# Side-chain recognition between a minibinder and a DUF192 protein

The target, a DUF192 domain-containing protein from Burkholderiales: MSRSRHSLIPLRIDGQPTRREVAHRRGWLGHALAFQGKDAQPGACGTWLMRCHSVVNLHRSVDIAFLGEDGTVIKVCAKVRPWEVVICRKASSALTLRRGLASRLGLRPGVPLDLHA

The starting minibinder, 69 residues long: MERLLDTYRFRLKEGELKIYVYKTPNSFKLKLKHKKKVAILEFSDEEEFEEFVESLLEVVEELIREERR

The site combined target strands bearing H31, L33, V56, W83 and V85 with loops bearing W28, L29, F35, L58 and H59. Target R26, K38 and E84 added charge to this largely aromatic and aliphatic surface. The binder met it mainly with its helix and fourth strand.

The structures and binding outcomes described here were predicted computationally, not measured. Each variant was compared with its parent, the best design up to that point.

## K37H

Replacing K37 on the binder's fourth strand with histidine left the design level with the parent. Lysine had formed a salt bridge with target E84, whereas histidine rested against target W83. The new ring contact may have offset the lost charge pair, and K37 stayed.

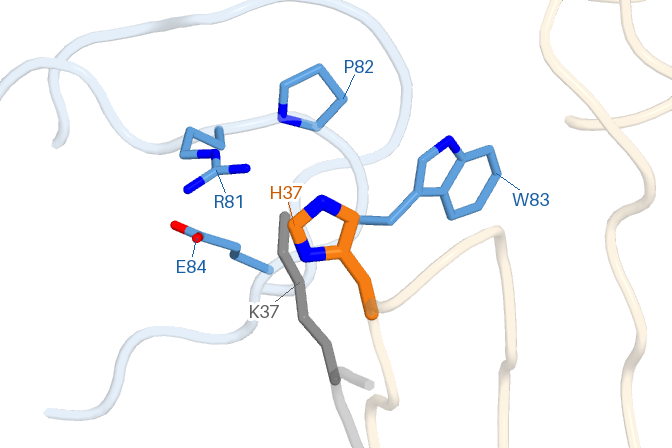
K37H near target R81, P82, W83 and E84, with the old side chain gray, the new one orange and target residues blue. In every panel, a dashed line is a polar contact in that particular model; a bond that most other predictions lack is treated as absent in the text.

## V59W

The helix variant V59W scored about the same as the parent and was set aside. Tryptophan kept valine's contacts with target F35 and L58 and also reached D39. Elsewhere, binder E48 and E51 met target W28, while binder L63 lost target L58. The extra bulk apparently rearranged the packing without net benefit.

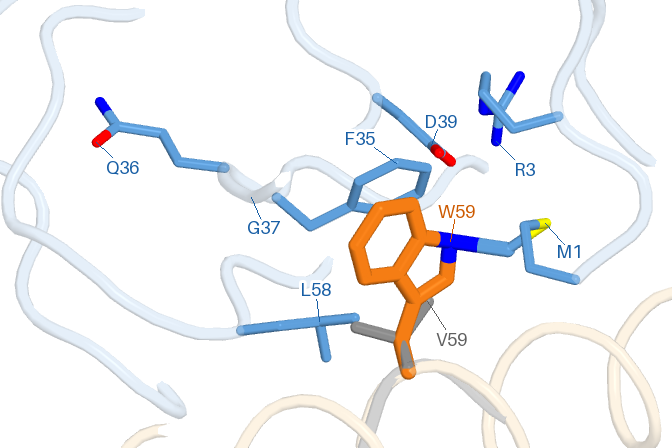
V59W beside target F35, D39 and L58.

## K37N

The calculation had no clear preference between K37N and the parent, so lysine remained. Asparagine gave up the salt bridge to target E84, but hydrogen-bonded to the target backbone at P82 and touched W83. As with histidine, other contacts seemed able to stand in for the charge pair.

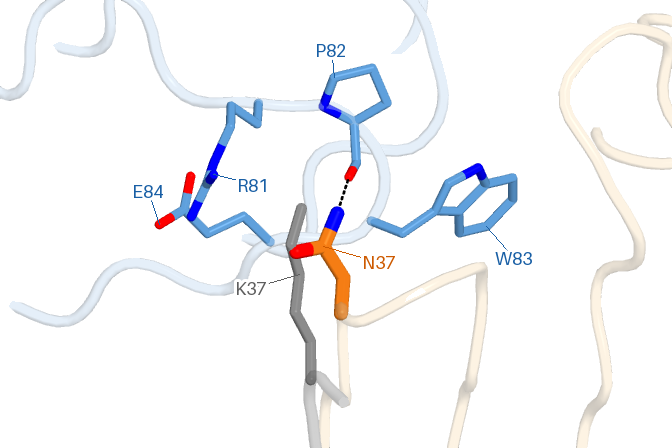
K37N alongside target P82, W83 and E84.

## R65Y

R65Y, on the helix, made no appreciable difference and was not kept. Arginine had lain near the similarly positive target K38, while tyrosine found no consistent partner. Any repulsion relieved was probably small.

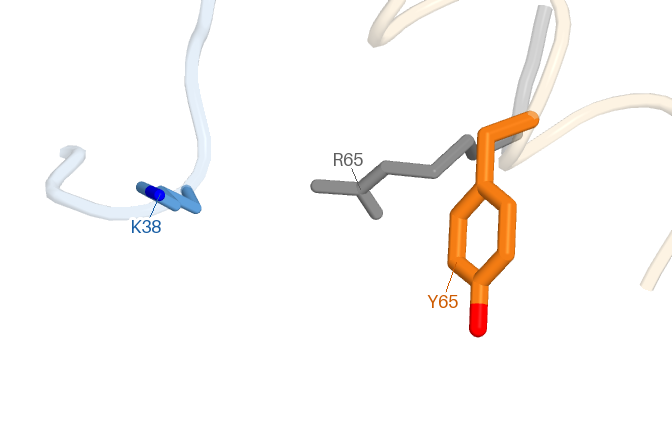
R65Y and target K38.

## F43Q

The fourth-strand replacement F43Q scored below the parent and was dropped. Phenylalanine had lain against target H31, but the glutamine variant could not be placed reliably on the target. A flexible amide was probably a poor substitute for contact between rings.

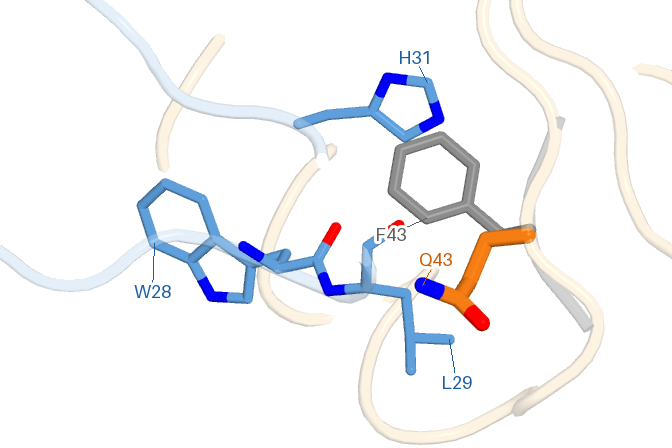
F43Q overlaid on the parent's pose, with target W28, L29 and H31.

## V60D

The calculation disfavored V60D, and the helix kept its valine. That side chain had touched target W83, whereas aspartate left the binding arrangement uncertain. A carboxylate is costly to remove from water, and an indole face would probably offer little compensation.

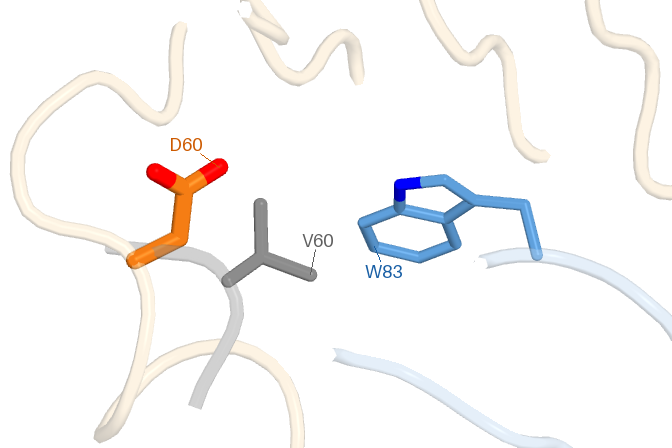
V60D superimposed on the parent's pose beside target W83.

## A39N

A39N scored above the parent and was carried forward. Alanine on the fourth strand had touched target V85. Asparagine preserved that contact and added a hydrogen bond to the backbone of target W83. The gain plausibly came from a short amide reaching a main-chain partner without sacrificing packing.

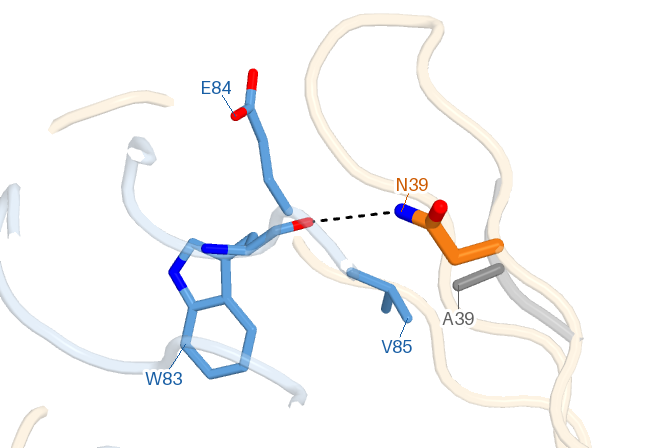
A39N next to target W83, E84 and V85.

## D45P

The loop replacement D45P scored below the new parent and was discarded. Aspartate had only grazed target L29, and proline settled against it. Binder E48 and E66 also gained hydrogen bonds to the target backbone at L29 and K38, respectively. These added contacts did not explain the decline.

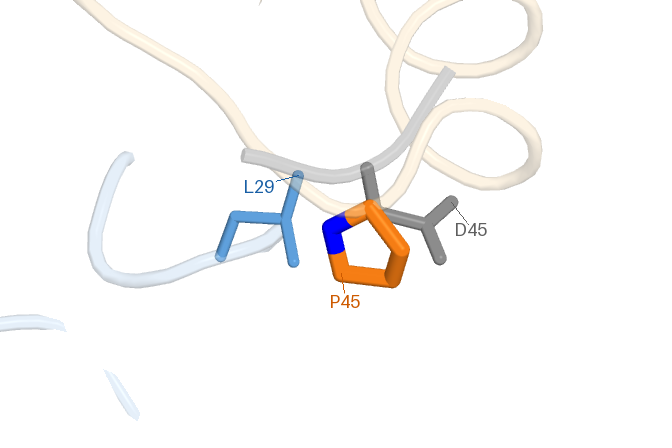
D45P beside target L29.

## L41N

L41N was strongly disfavored by the calculation. From the fourth strand, leucine had fitted against target H31, V56 and V85, and with asparagine no dependable complex emerged. Although similar in size, the amide probably could not supply the nonpolar surface this patch required.

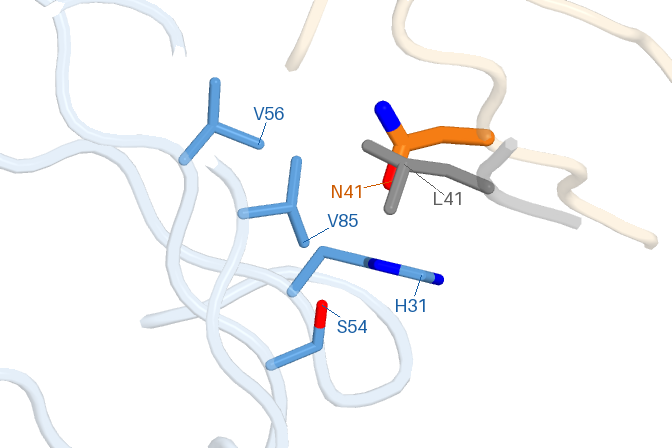
L41N among target H31, S54, V56 and V85.

## L41Y

L41Y also scored far below the parent, so leucine was retained. Its contacts with target H31, V56 and V85 again gave way to an uncertain placement. Tyrosine offered ample nonpolar surface, but as a longer, flat ring tipped with a hydroxyl. Together, the two variants suggested that both shape and polarity mattered here.

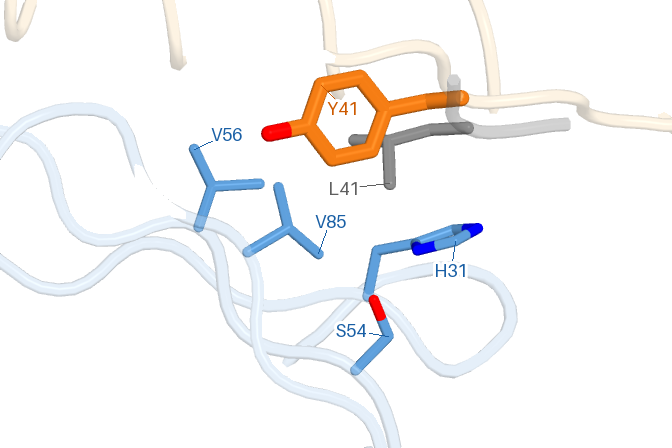
L41Y with target H31, S54, V56 and V85.

## F52R

The helix variant F52R fell far below the parent and was rejected. Phenylalanine had nestled against target W28, H31, A32 and L33, whereas arginine yielded no trustworthy binding geometry. Putting a charge into this largely nonpolar cluster was the likely cost.

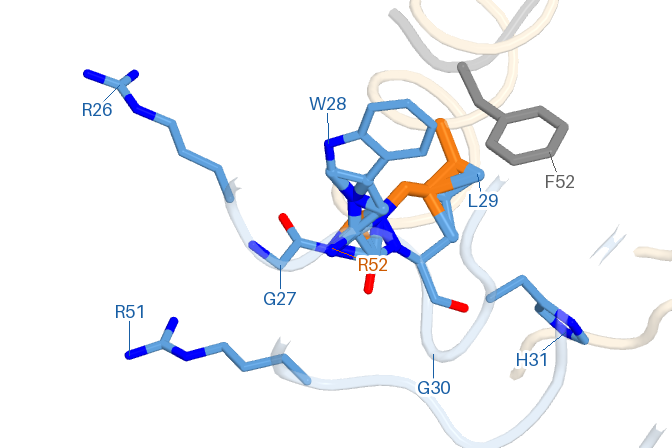
F52R with target R26, W28, L29 and H31.

## F43W

F43W scored on a par with the A39N parent and was not adopted. Tryptophan maintained phenylalanine's contact with target H31, reached L29 and hydrogen-bonded to the backbone of W28. Unlike glutamine, the larger aromatic was tolerated, though its added contacts brought no evident advantage.

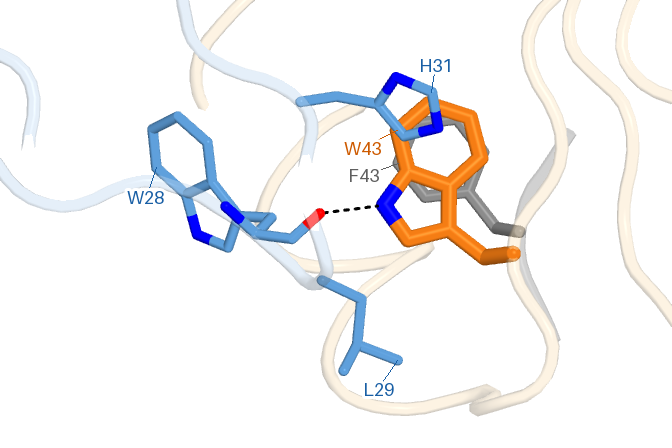
F43W near target W28, L29 and H31.

## V59Y

V59Y was strongly favored by the calculation and joined A39N in the parent. Valine had touched target F35 and L58. Tyrosine extended that packing to target D39, H59 and W83, and hydrogen-bonded to D39 and H59. Since tryptophan had made no difference in the starting design, a suitably placed hydroxyl and ring seemed a better explanation than bulk alone.

Other contacts shifted too. Binder F52 reached target V56, while binder L56 and E62 lost their packing with target L58 and K38, respectively. Binder K37 no longer lay against target E84 and came near the positive target R81.

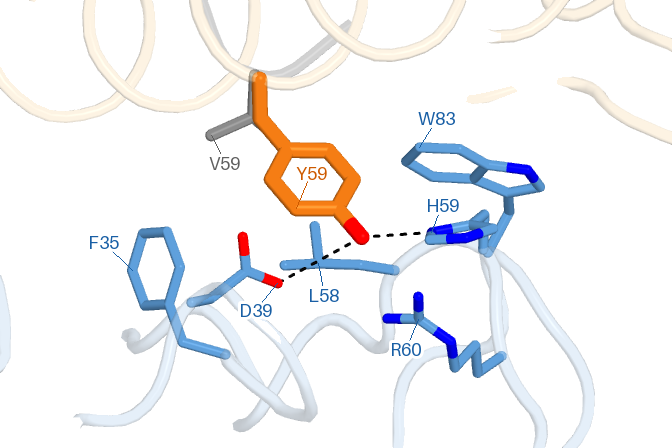
V59Y among target F35, D39, L58, H59 and W83.

## F52W

F52W scored far below the updated parent and was not retained. Tryptophan kept contact with target W28, H31, L33 and V56 and hydrogen-bonded to the H31 backbone, but lost A32. Binder E48 and E51 lost their salt bridges to target R26, and binder L32 parted from target V56. New contacts elsewhere, including a hydrogen bond from binder E48 to the target L29 backbone, did not compensate. The larger ring may have fitted only by displacing its neighbors.

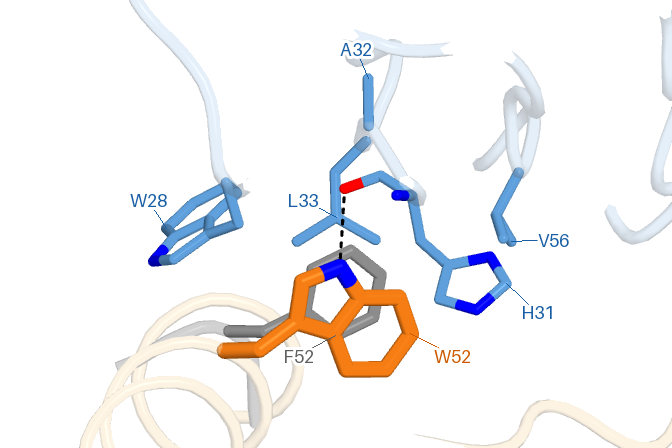
F52W with target W28, H31, A32, L33 and V56.

## F43W on the A39N+V59Y parent

On this parent, F43W was favored by the calculation and was kept. Phenylalanine had touched target H31, and tryptophan again added packing with target L29 and a hydrogen bond to the W28 backbone. These local contacts matched the earlier attempt and did not explain the different outcome. The parents differed only by V59Y, suggesting that the benefit depended on that replacement.

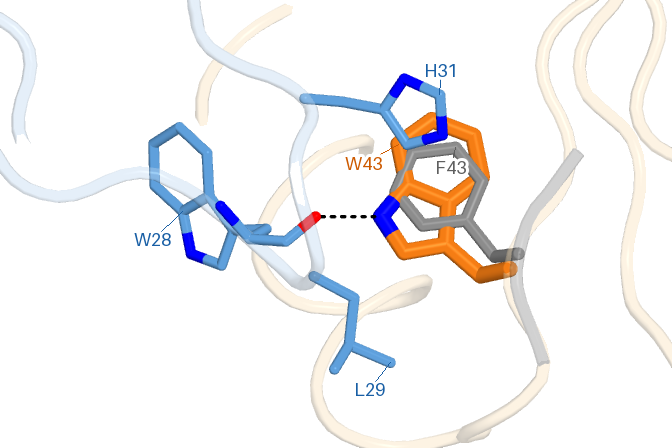
F43W in the A39N+V59Y background, beside target W28, L29 and H31.

## F52L

F52L was heavily disfavored, and phenylalanine stayed. Its ring had spanned target W28, H31, A32, L33 and V56, while the leucine variant had no well-defined position on the target. Hydrophobicity alone therefore seemed insufficient. Taken with arginine and tryptophan, leucine pointed to a close fit around the phenyl ring.

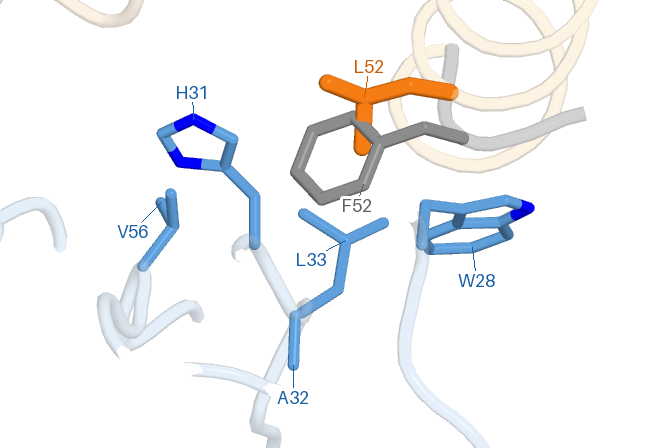
F52L with target W28, H31, A32, L33 and V56.

## A39N+F43W+V59Y

The best design overall carried A39N+F43W+V59Y and scored far above the start, with a confidently predicted interface.

Its sequence: MERLLDTYRFRLKEGELKIYVYKTPNSFKLKLKHKKKVNILEWSDEEEFEEFVESLLEYVEELIREERR

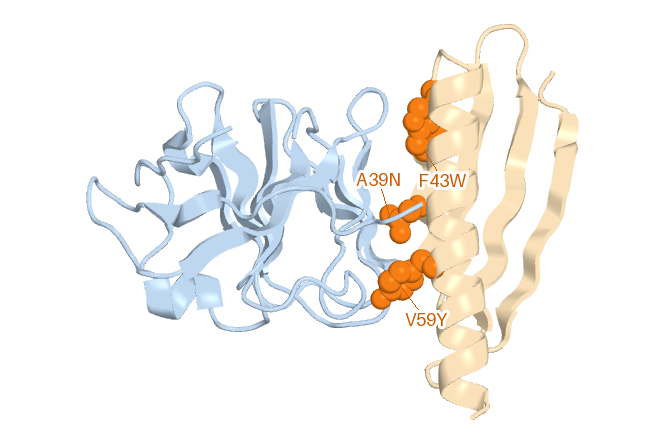
The final complex, with the target pale blue, the binder pale orange and the side chains changed by A39N+F43W+V59Y as orange spheres.

## What the predictions favored

The predictions favored a closely fitted nonpolar core, with binder L41 against target H31 and V56, and binder F52 against target W28, H31, A32, L33 and V56. Every replacement tried at these positions was strongly disfavored. At binder position 60, valine suited target W83 better than aspartate did.

Around that core, the favored side chains combined packing with hydrogen bonding. Tyrosine at binder position 59 gave the largest gain, and tryptophan at 43 helped once that tyrosine was present. Asparagine was preferred to alanine at 39. In the final model, binder Y59 still bonded to target H59 and binder W43 to the target W28 backbone. The bonds to target D39 and the W83 backbone were no longer evident, making them less certain guides.

Binder E48 and E51 paired with target R26 but were never varied, while binder positions 37 and 65 tolerated the replacements tried. The calculations argued against proline at binder position 45, against trading the nonpolar side chains at 41, 43, 52 or 60 for amides or charges, and against resizing those at 41 and 52.